Biochemist: This site sets acidic side chains right beside exposed tyrosines and greasy aliphatic patches. How does an antibody cover the nonpolar parts without leaving a carboxylate short of partners? The target is a ubiquitin-like domain-containing protein from Thermoplasmata, and the binder is an Fv.

Target: MVRFTLKNITRDFSIRMDMPGDESIMEIRDTVEDYWGETDIVLVKDYYLLDFEKTVGEELADGDLVEIIPDPSMLRTSLYQVSER

Starting Fv: VH: DVQLQESGPSLVKPSQTLSLTCSVTGDSVSSGSWSWIRKFPGNRLEYMGYVSSDGRTRYNPSLKSRISITRDTSKNQYYLDLNSVTTEDTATYYCANGSPEYWGQGTLVTVSA VL: DIVLTQSPATLSVTPGNSVSLSCRASQSIIFVVHWYQQKSHESPRLLIKFTSILDSGIPSRFSGSGSGTDFTLSINSVETEDFGMYFCQQSYSFPRTFGGGTKLEIK

Backbone model:
Amino acid sequence: MVRFTLKNITRDFSIRMDMPGDESIMEIRDTVEDYWGETDIVLVKDYYLLDFEKTVGEELADGDLVEIIPDPSMLRTSLYQVSER
Amino acid sequence: DVQLQESGPSLVKPSQTLSLTCSVTGDSVSSGSWSWIRKFPGNRLEYMGYVSSDGRTRYNPSLKSRISITRDTSKNQYYLDLNSVTTEDTATYYCANGSPEYWGQGTLVTVSA
Amino acid sequence: DIVLTQSPATLSVTPGNSVSLSCRASQSIIFVVHWYQQKSHESPRLLIKFTSILDSGIPSRFSGSGSGTDFTLSINSVETEDFGMYFCQQSYSFPRTFGGGTKLEIK
Repeated sequence: MVRFTLKNITRDFSIRMDMPGDESIMEIRDTVEDYWGETDIVLVKDYYLLDFEKTVGEELADGDLVEIIPDPSMLRTSLYQVSER
Repeated sequence: DVQLQESGPSLVKPSQTLSLTCSVTGDSVSSGSWSWIRKFPGNRLEYMGYVSSDGRTRYNPSLKSRISITRDTSKNQYYLDLNSVTTEDTATYYCANGSPEYWGQGTLVTVSA
Repeated sequence: DIVLTQSPATLSVTPGNSVSLSCRASQSIIFVVHWYQQKSHESPRLLIKFTSILDSGIPSRFSGSGSGTDFTLSINSVETEDFGMYFCQQSYSFPRTFGGGTKLEIK
């Protein structure tokens, strides 16, 4: 189990996460959507991007702070459409 | 409300170890990551490395085995040791959180015989 | 290491005019670039993170754009308090690296 803080800067709110180390980073994104309804986000630790294809144990350690950032590529340059979701 | 302040000598002789302290208030050094950054004469910034929340460190390869970053959670401080300094290590040294978002005021360290 | 090249090295501007500062990366950093301001005798101040997201308390006359290797910091209607050094920084790949800076000065 890895314990970390998940901070939503936009809502000025944090939650504590306790996840198995073999859990996908993508499951954090699903938690954000379920809890705050936010999609098209990236997750960062110390402004380094977390890889959604890796596990919690590969990317995170106990006491880490993970921040939710809106994905700038969805806002500026992408032909990508948020509405497809 | 996070504040960082560097302390240590302003003059170090070549071949000696440069040792600096960062005192942190408004947050715990056991939470998040804590960094050292330096600014050379001529405005070149170099990220030196960090100590993470679990105590692991990561160092800029340019500094190889010369650098050590440690912490004392009971004093809420973290430290820079830079071994075998030369005049090329003359710079203003900043402590900062890992991002960095909050910076100390910086301390000029001159390496001179 | 990823090299960030900032241009111009010095930019002279009359207050009230708008400017753009360039940061070019030696390889794609997608959007993982941040901008700092440093005034004389002060520590760096974070302005913009992840290309375009203003840090809390930063005036809206600052904006950022770009992707891949080419990034821009724009200041609309420069104020006298804006003069100083501007640095870009990438955190796409360790170690973090900074650009050489652009000095913004009064014309």

Structural biologist: Every structure and binding outcome here is predicted, and none is measured. Numbering runs sequentially along each chain. I call antibody residues heavy or light, so an unlabelled residue is the target's. Initially, the heavy chain hydrogen bonds to D46, D64 and the D62 backbone, while the light chain surrounds Y47, Y48 and L49. This Fv is the baseline until a candidate beats it.

Biochemist: Take heavy G98Q, heavy E101D and light S91I together. What do the original residues touch?

Structural biologist: Heavy G98 grazes D46 and heavy E101 grazes Y47. Light S91 hydrogen bonds to the Y47 backbone and lies against Y47 and Y48. The predicted loss is large, and no reliable complex emerges. Isoleucine lacks serine's hydroxyl and glutamine may crowd the glycine's space, but I can't separate the effects.

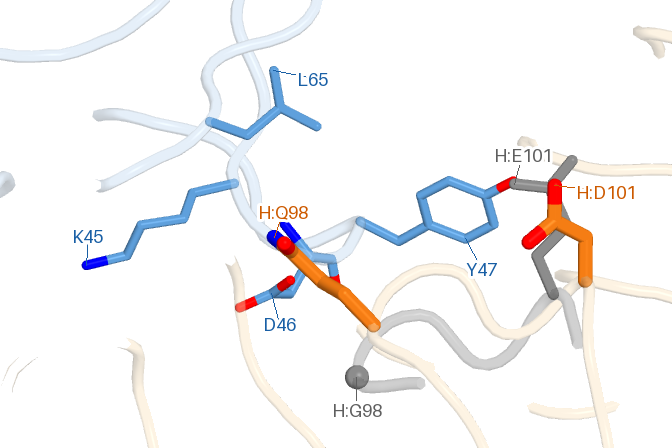
Heavy G98Q and heavy E101D are overlaid on the earlier pose near target K45, D46 and Y47, with old side chains gray, new ones orange and target residues blue. Only one of the repeated predictions is pictured each time, with dashes for its possible hydrogen bonds; the text goes by what most predictions agree on, which may be fewer bonds.

Biochemist: What about heavy S53D alone?

Structural biologist: This CDR-H2 serine hydrogen bonds to D64 and the D62 backbone, and rests against G63. The mutation is predicted to weaken binding, leaving the placement uncertain. Aspartate probably can't replace a small hydrogen bond donor, especially among other carboxylates.

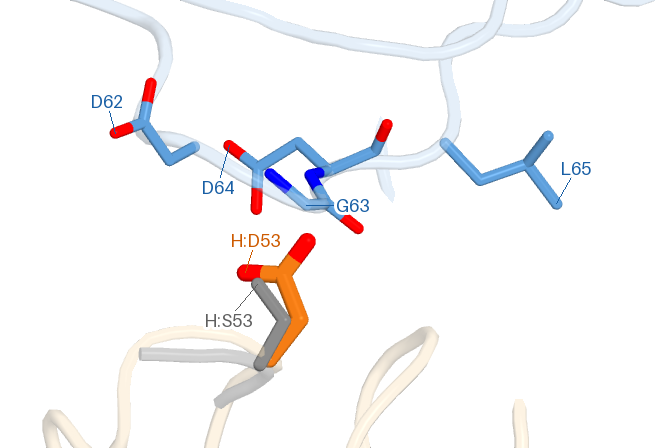
Heavy S53D is overlaid on the earlier pose beside target D62, G63 and D64.

Biochemist: And its neighbour, with heavy D54H?

Structural biologist: Heavy D54 sits against A61. Computed binding goes down sharply, with no dependable pose. The ring may fit poorly or disturb the loop, though that modest contact hardly explains so large an effect.

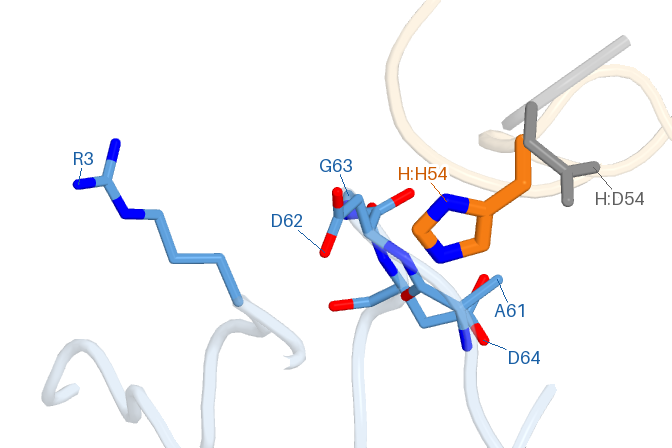
Heavy D54H is overlaid on the earlier pose near target R3, A61 and D62.

Biochemist: How does light I53K fare?

Structural biologist: The isoleucine, in CDR-L2, brushes I69 and P70. By the model, this candidate is less likely to bind, and its position is unresolved. Those neighbours are nonpolar, so they presumably offer little to a charged amine.

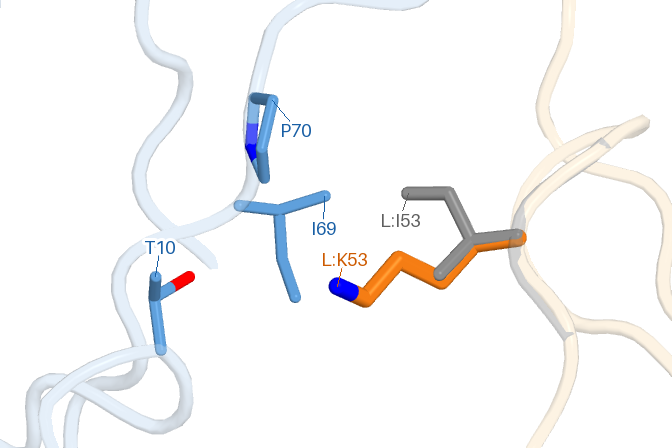
Light I53K is overlaid on the earlier pose near target I69 and P70.

Biochemist: Suppose it becomes light I53V instead, along with light R96S.

Structural biologist: That pairs the same glancing contact with a well-connected one: light R96 hydrogen bonds to the D46 backbone and to Y48, and lies along that ring. The predicted effect is negative, without a trustworthy complex. I suspect serine is too short to do arginine's work, although the valine may contribute.

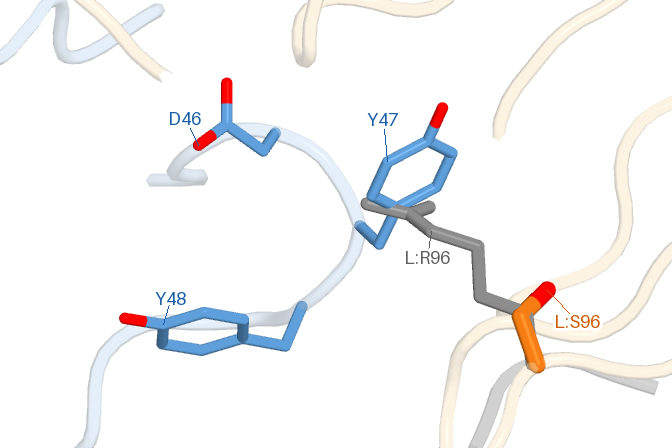
Light R96S is shown with target D46, Y47 and Y48.

Biochemist: Consider light K49R, light S52H and light F94Y.

Structural biologist: Light K49, a framework residue, presses against Y47. Light S52 just reaches P72, and light F94 skims Y48. Together they give a predicted loss and no settled arrangement. Each replacement is larger, so crowding is plausible, but no single mutation can be blamed.

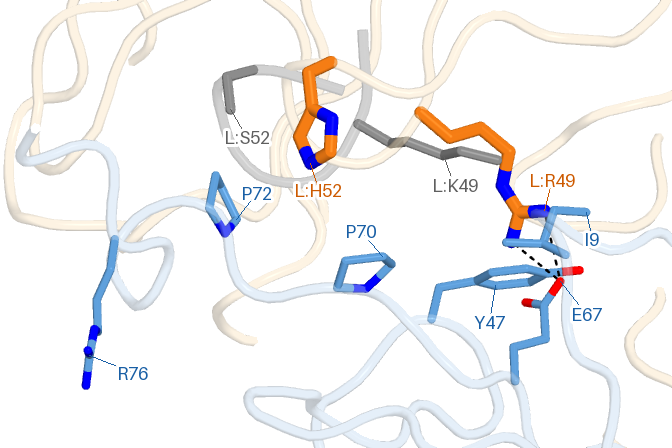
Light K49R and light S52H appear near target Y47, E67, P70 and P72.

Biochemist: What does heavy G32S do?

Structural biologist: This CDR-H1 glycine has only marginal contact with G63. Computed binding goes down, and the model can't place the Fv with confidence. The contacts don't explain it; perhaps the loop needs a backbone shape that glycine adopts more easily.

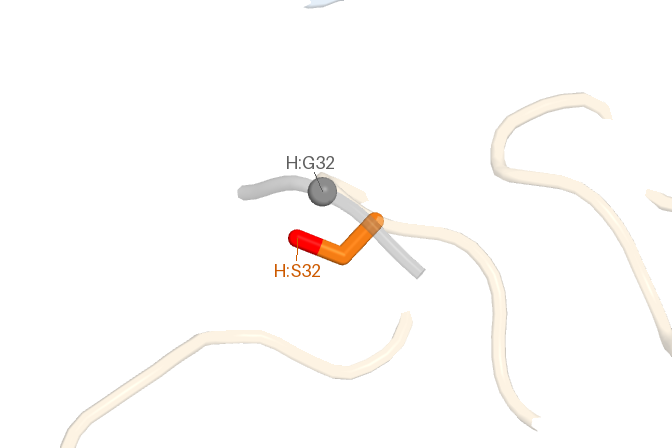
Heavy G32S is shown with no target residue close enough to draw.

Biochemist: Now heavy S33W, heavy G98F and light V32T.

Structural biologist: Heavy S33 hydrogen bonds to D46, heavy G98 grazes that same aspartate, and light V32 touches L49. The candidate is far less likely to bind, by the model, and has no credible pose. Big rings could crowd D46 and displace its partner, while threonine makes the L49 contact more polar. Any of these might matter.

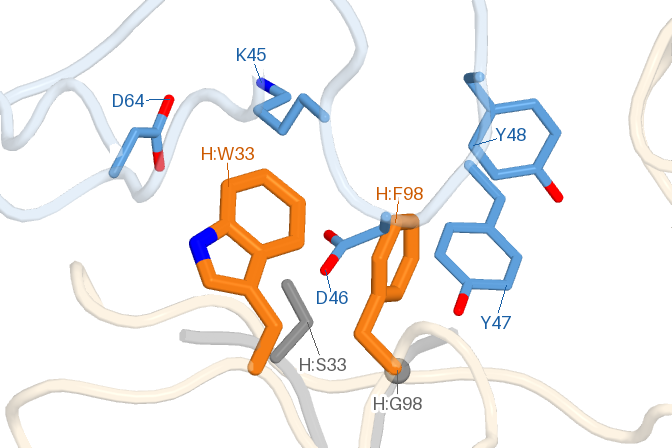
Heavy G98F and heavy S33W are overlaid on the earlier pose around target K45, D46 and Y47.

Biochemist: How about heavy S53R, heavy S99Y and light F31Y?

Structural biologist: Heavy S53 is the partner of D62 and D64, heavy S99 lies against Y47, and light F31 covers V42, L49 and P72. This set is predicted to weaken binding greatly, and no clear complex forms. Arginine's charge suits aspartates, but its length may not suit a serine's space. The tyrosines also add bulk, so the cause stays open.

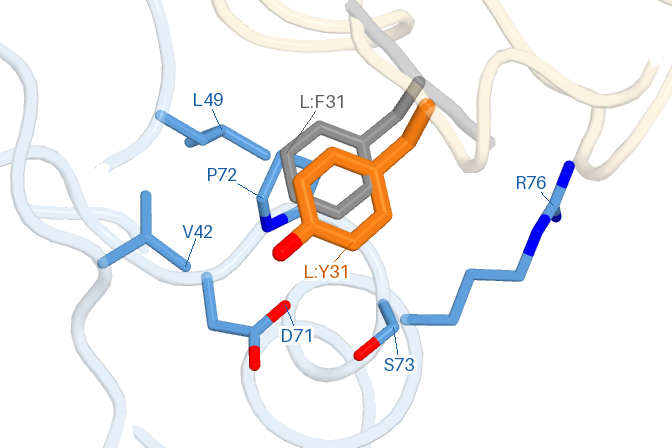
Light F31Y is shown near target V42, L49, D71 and P72.

Biochemist: And heavy S99H with light F94I?

Structural biologist: The serine contacts Y47, and the phenylalanine is at the edge of Y48. It's a predicted loss, with the binding mode undetermined. Like tyrosine, histidine may be too bulky beside Y47, though removing the light chain ring could also cost something.

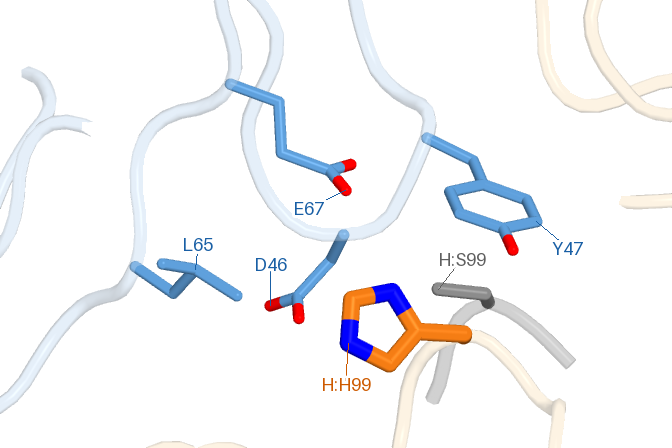
Heavy S99H is shown near target D46, Y47 and E67.

Biochemist: What happens when heavy S33N accompanies light S91I?

Structural biologist: Both serines make hydrogen bonds, the heavy one to D46 and the light one to the Y47 backbone. The predicted effect is strongly negative, and the pose is unreliable. Asparagine has a different reach, and branched isoleucine may jam against Y47 and Y48. Both candidates containing light S91I fare very poorly, but neither isolates it.

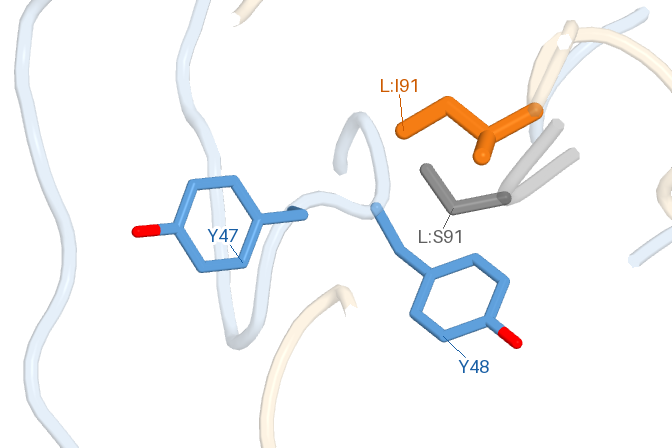
Light S91I is shown beside target Y47 and Y48.

Biochemist: Take heavy S99G with heavy P100L.

Structural biologist: Both are in CDR-H3, where the serine meets Y47 and the proline has no consistent target contact. The pair is predicted to strengthen binding and becomes the baseline. Heavy G99 only brushes D46 and Y47, and heavy L100 makes no lasting contact. However, heavy E101 now lies against Y47 and hydrogen bonds to it, despite coming close to the like charge of E67. I infer that a smaller side chain and the loss of proline's constraint let the loop resettle, though neither mutation earns the credit alone.

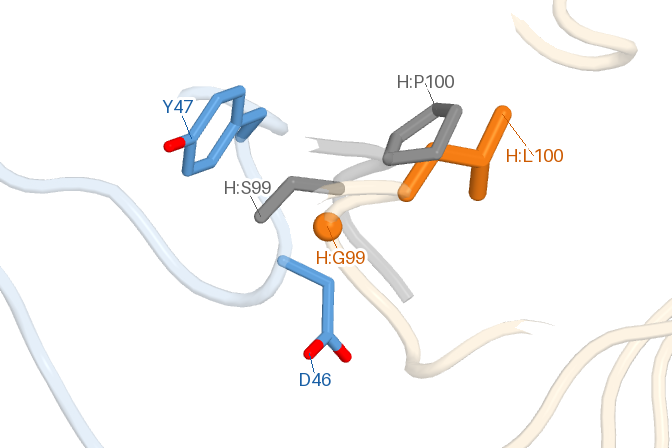
Heavy S99G and heavy P100L are shown with target D46 and Y47.

Biochemist: On that baseline, what does light Y92K do?

Structural biologist: This CDR-L3 tyrosine leans on L49. Computed binding goes down. The lysine finds no stable contact, and light S91 loses its packing against Y47, although light F31 picks up L49. A long cationic side chain may suit this nonpolar edge poorly and unsettle the loop.

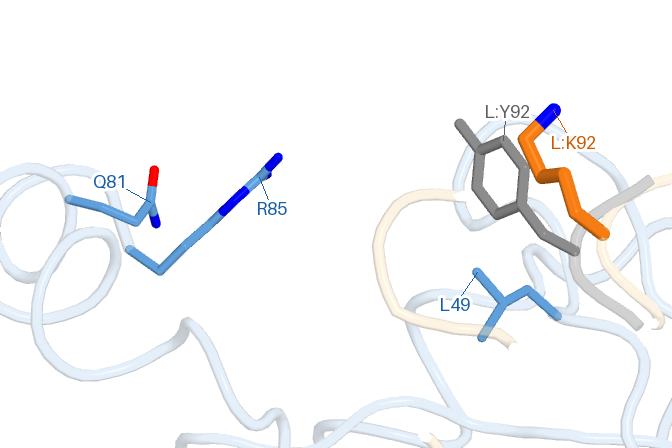
Light Y92K is shown near target L49, Q81 and R85.

Biochemist: What about light I53M, light Y92S and light S93E?

Structural biologist: Light I53 brushes I69 and P70, light Y92 leans on L49, and light S93 skims Y48. The result is a predicted gain, so all three enter the baseline. Light M53 settles against P70, while light S92 grazes Y48 and L49, and light E93 grazes Y48. Elsewhere, light F31 gains I69, heavy R56 hydrogen bonds to the G57 and L60 backbones, and heavy E101 is no longer close to E67. Hydrogen bonds from heavy S31 to the G63 backbone and from light S91 to the Y47 backbone disappear.

Flexible, nonpolar methionine plausibly suits P70, but the whole interface adjusts and the credit is shared. The tyrosine ring is evidently dispensable in this combination, so its loss alone may not explain the lysine result.

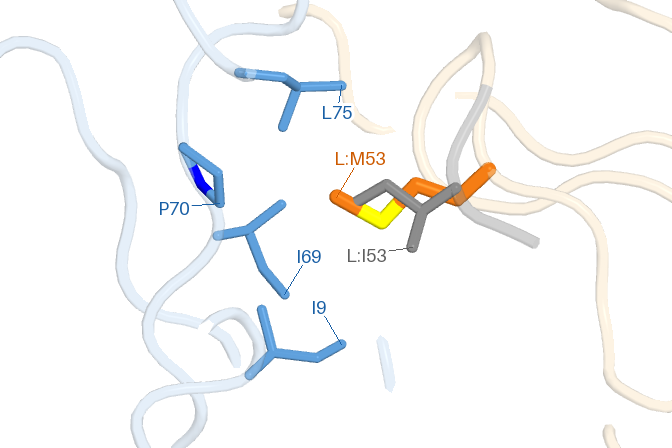
Light I53M is shown near target I69 and P70.

Biochemist: Then heavy S33R, heavy G99K and light F31W?

Structural biologist: Heavy S33 hydrogen bonds to D46, and heavy G99 brushes D46 and Y47. Light F31 now spans V42, I69, P70, D71 and P72. Computed binding falls steeply, with no convincing pose. Positive charges near D46 look attractive, but all three replacements are larger and may not fit. Their individual effects are unknown.

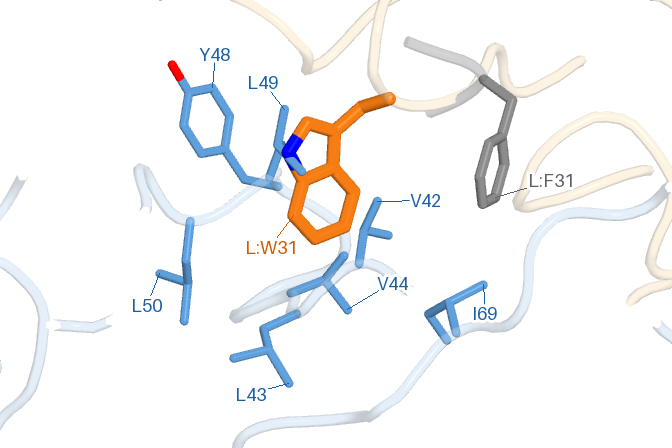
Light F31W is overlaid on the earlier pose near target V42, V44, L49 and I69.

Biochemist: What does light E93I do by itself?

Structural biologist: The glutamate just reaches Y48. Predicted binding is essentially unchanged, so the baseline keeps light E93. Isoleucine makes the same faint contact, suggesting that the charge here matters little.

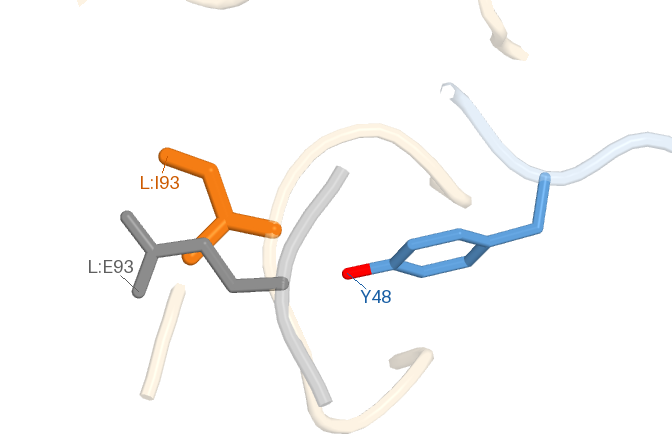
Light E93I is shown beside target Y48.

Biochemist: And heavy R58S?

Structural biologist: This CDR-H2 arginine lightly touches Y48. The candidate is more likely to bind, by the model, and becomes the baseline. The serine has no persistent target contact, and light F94 stops packing against Y48. Removing a long side chain might relieve crowding, but the contacts don't explain the gain.

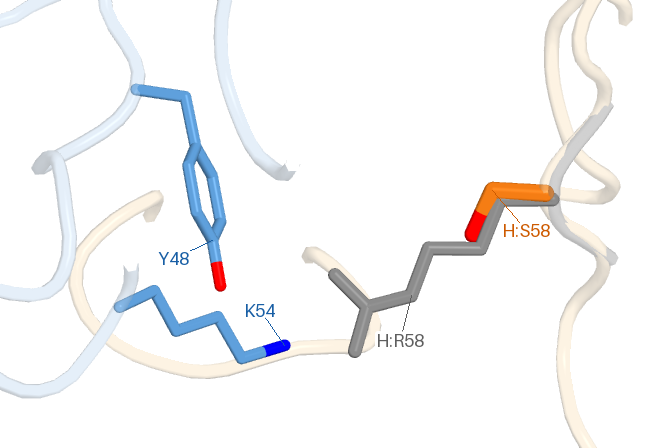
Heavy R58S is shown with target Y48 and K54.

Biochemist: Which design comes out best overall?

Structural biologist: That one, carrying heavy R58S, heavy S99G, heavy P100L, light I53M, light Y92S and light S93E. It is far more likely to bind than the starting Fv, by the model, and its predicted interface is confident.

Final Fv: VH: DVQLQESGPSLVKPSQTLSLTCSVTGDSVSSGSWSWIRKFPGNRLEYMGYVSSDGRTSYNPSLKSRISITRDTSKNQYYLDLNSVTTEDTATYYCANGGLEYWGQGTLVTVSA VL: DIVLTQSPATLSVTPGNSVSLSCRASQSIIFVVHWYQQKSHESPRLLIKFTSMLDSGIPSRFSGSGSGTDFTLSINSVETEDFGMYFCQQSSEFPRTFGGGTKLEIK

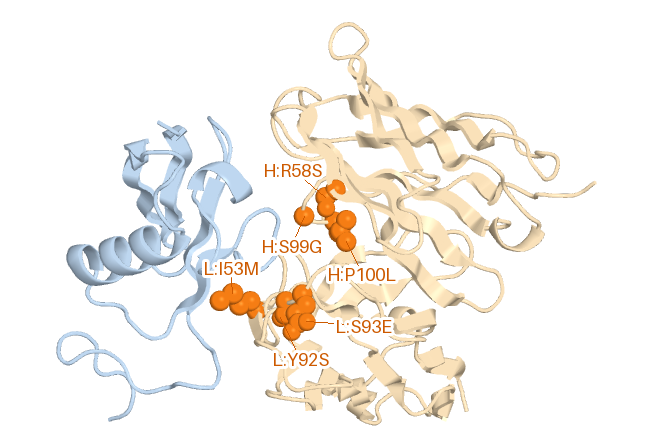
The final complex shows the target in pale blue and the binder in pale orange, with side chains that differ from the start as orange spheres.

Biochemist: So what does this target want from a binder?

Structural biologist: The predictions favor a close enclosure for Y47, built from light H34, light L46, light K49, light F50 and heavy E101, combining packing with hydrogen bonds. Light S91 and light R96 flank Y48, with the arginine also bonding to the D46 backbone.

The nonpolar surface is best met by nonpolar side chains: light I30 and light V32 at L49, light F31 across V42 and I69 through P72, light F50 at V44 and I69, and light M53 at P70. For the acids, the model favors small hydroxyls, heavy S33 at D46 and heavy S53 at D64. Nearby, heavy D54 rests on A61, and heavy R56 reaches the backbone of G57, E58 and L60.

The predictions also favor keeping heavy G32, heavy G98 and heavy G99, and a short side chain at heavy 58. They argue against aspartate at heavy 53, histidine at heavy 54, and lysine at light 53 or light 92. Added bulk around D46 and Y47 looks unfavorable too, even when positively charged, though that evidence comes from combined mutations.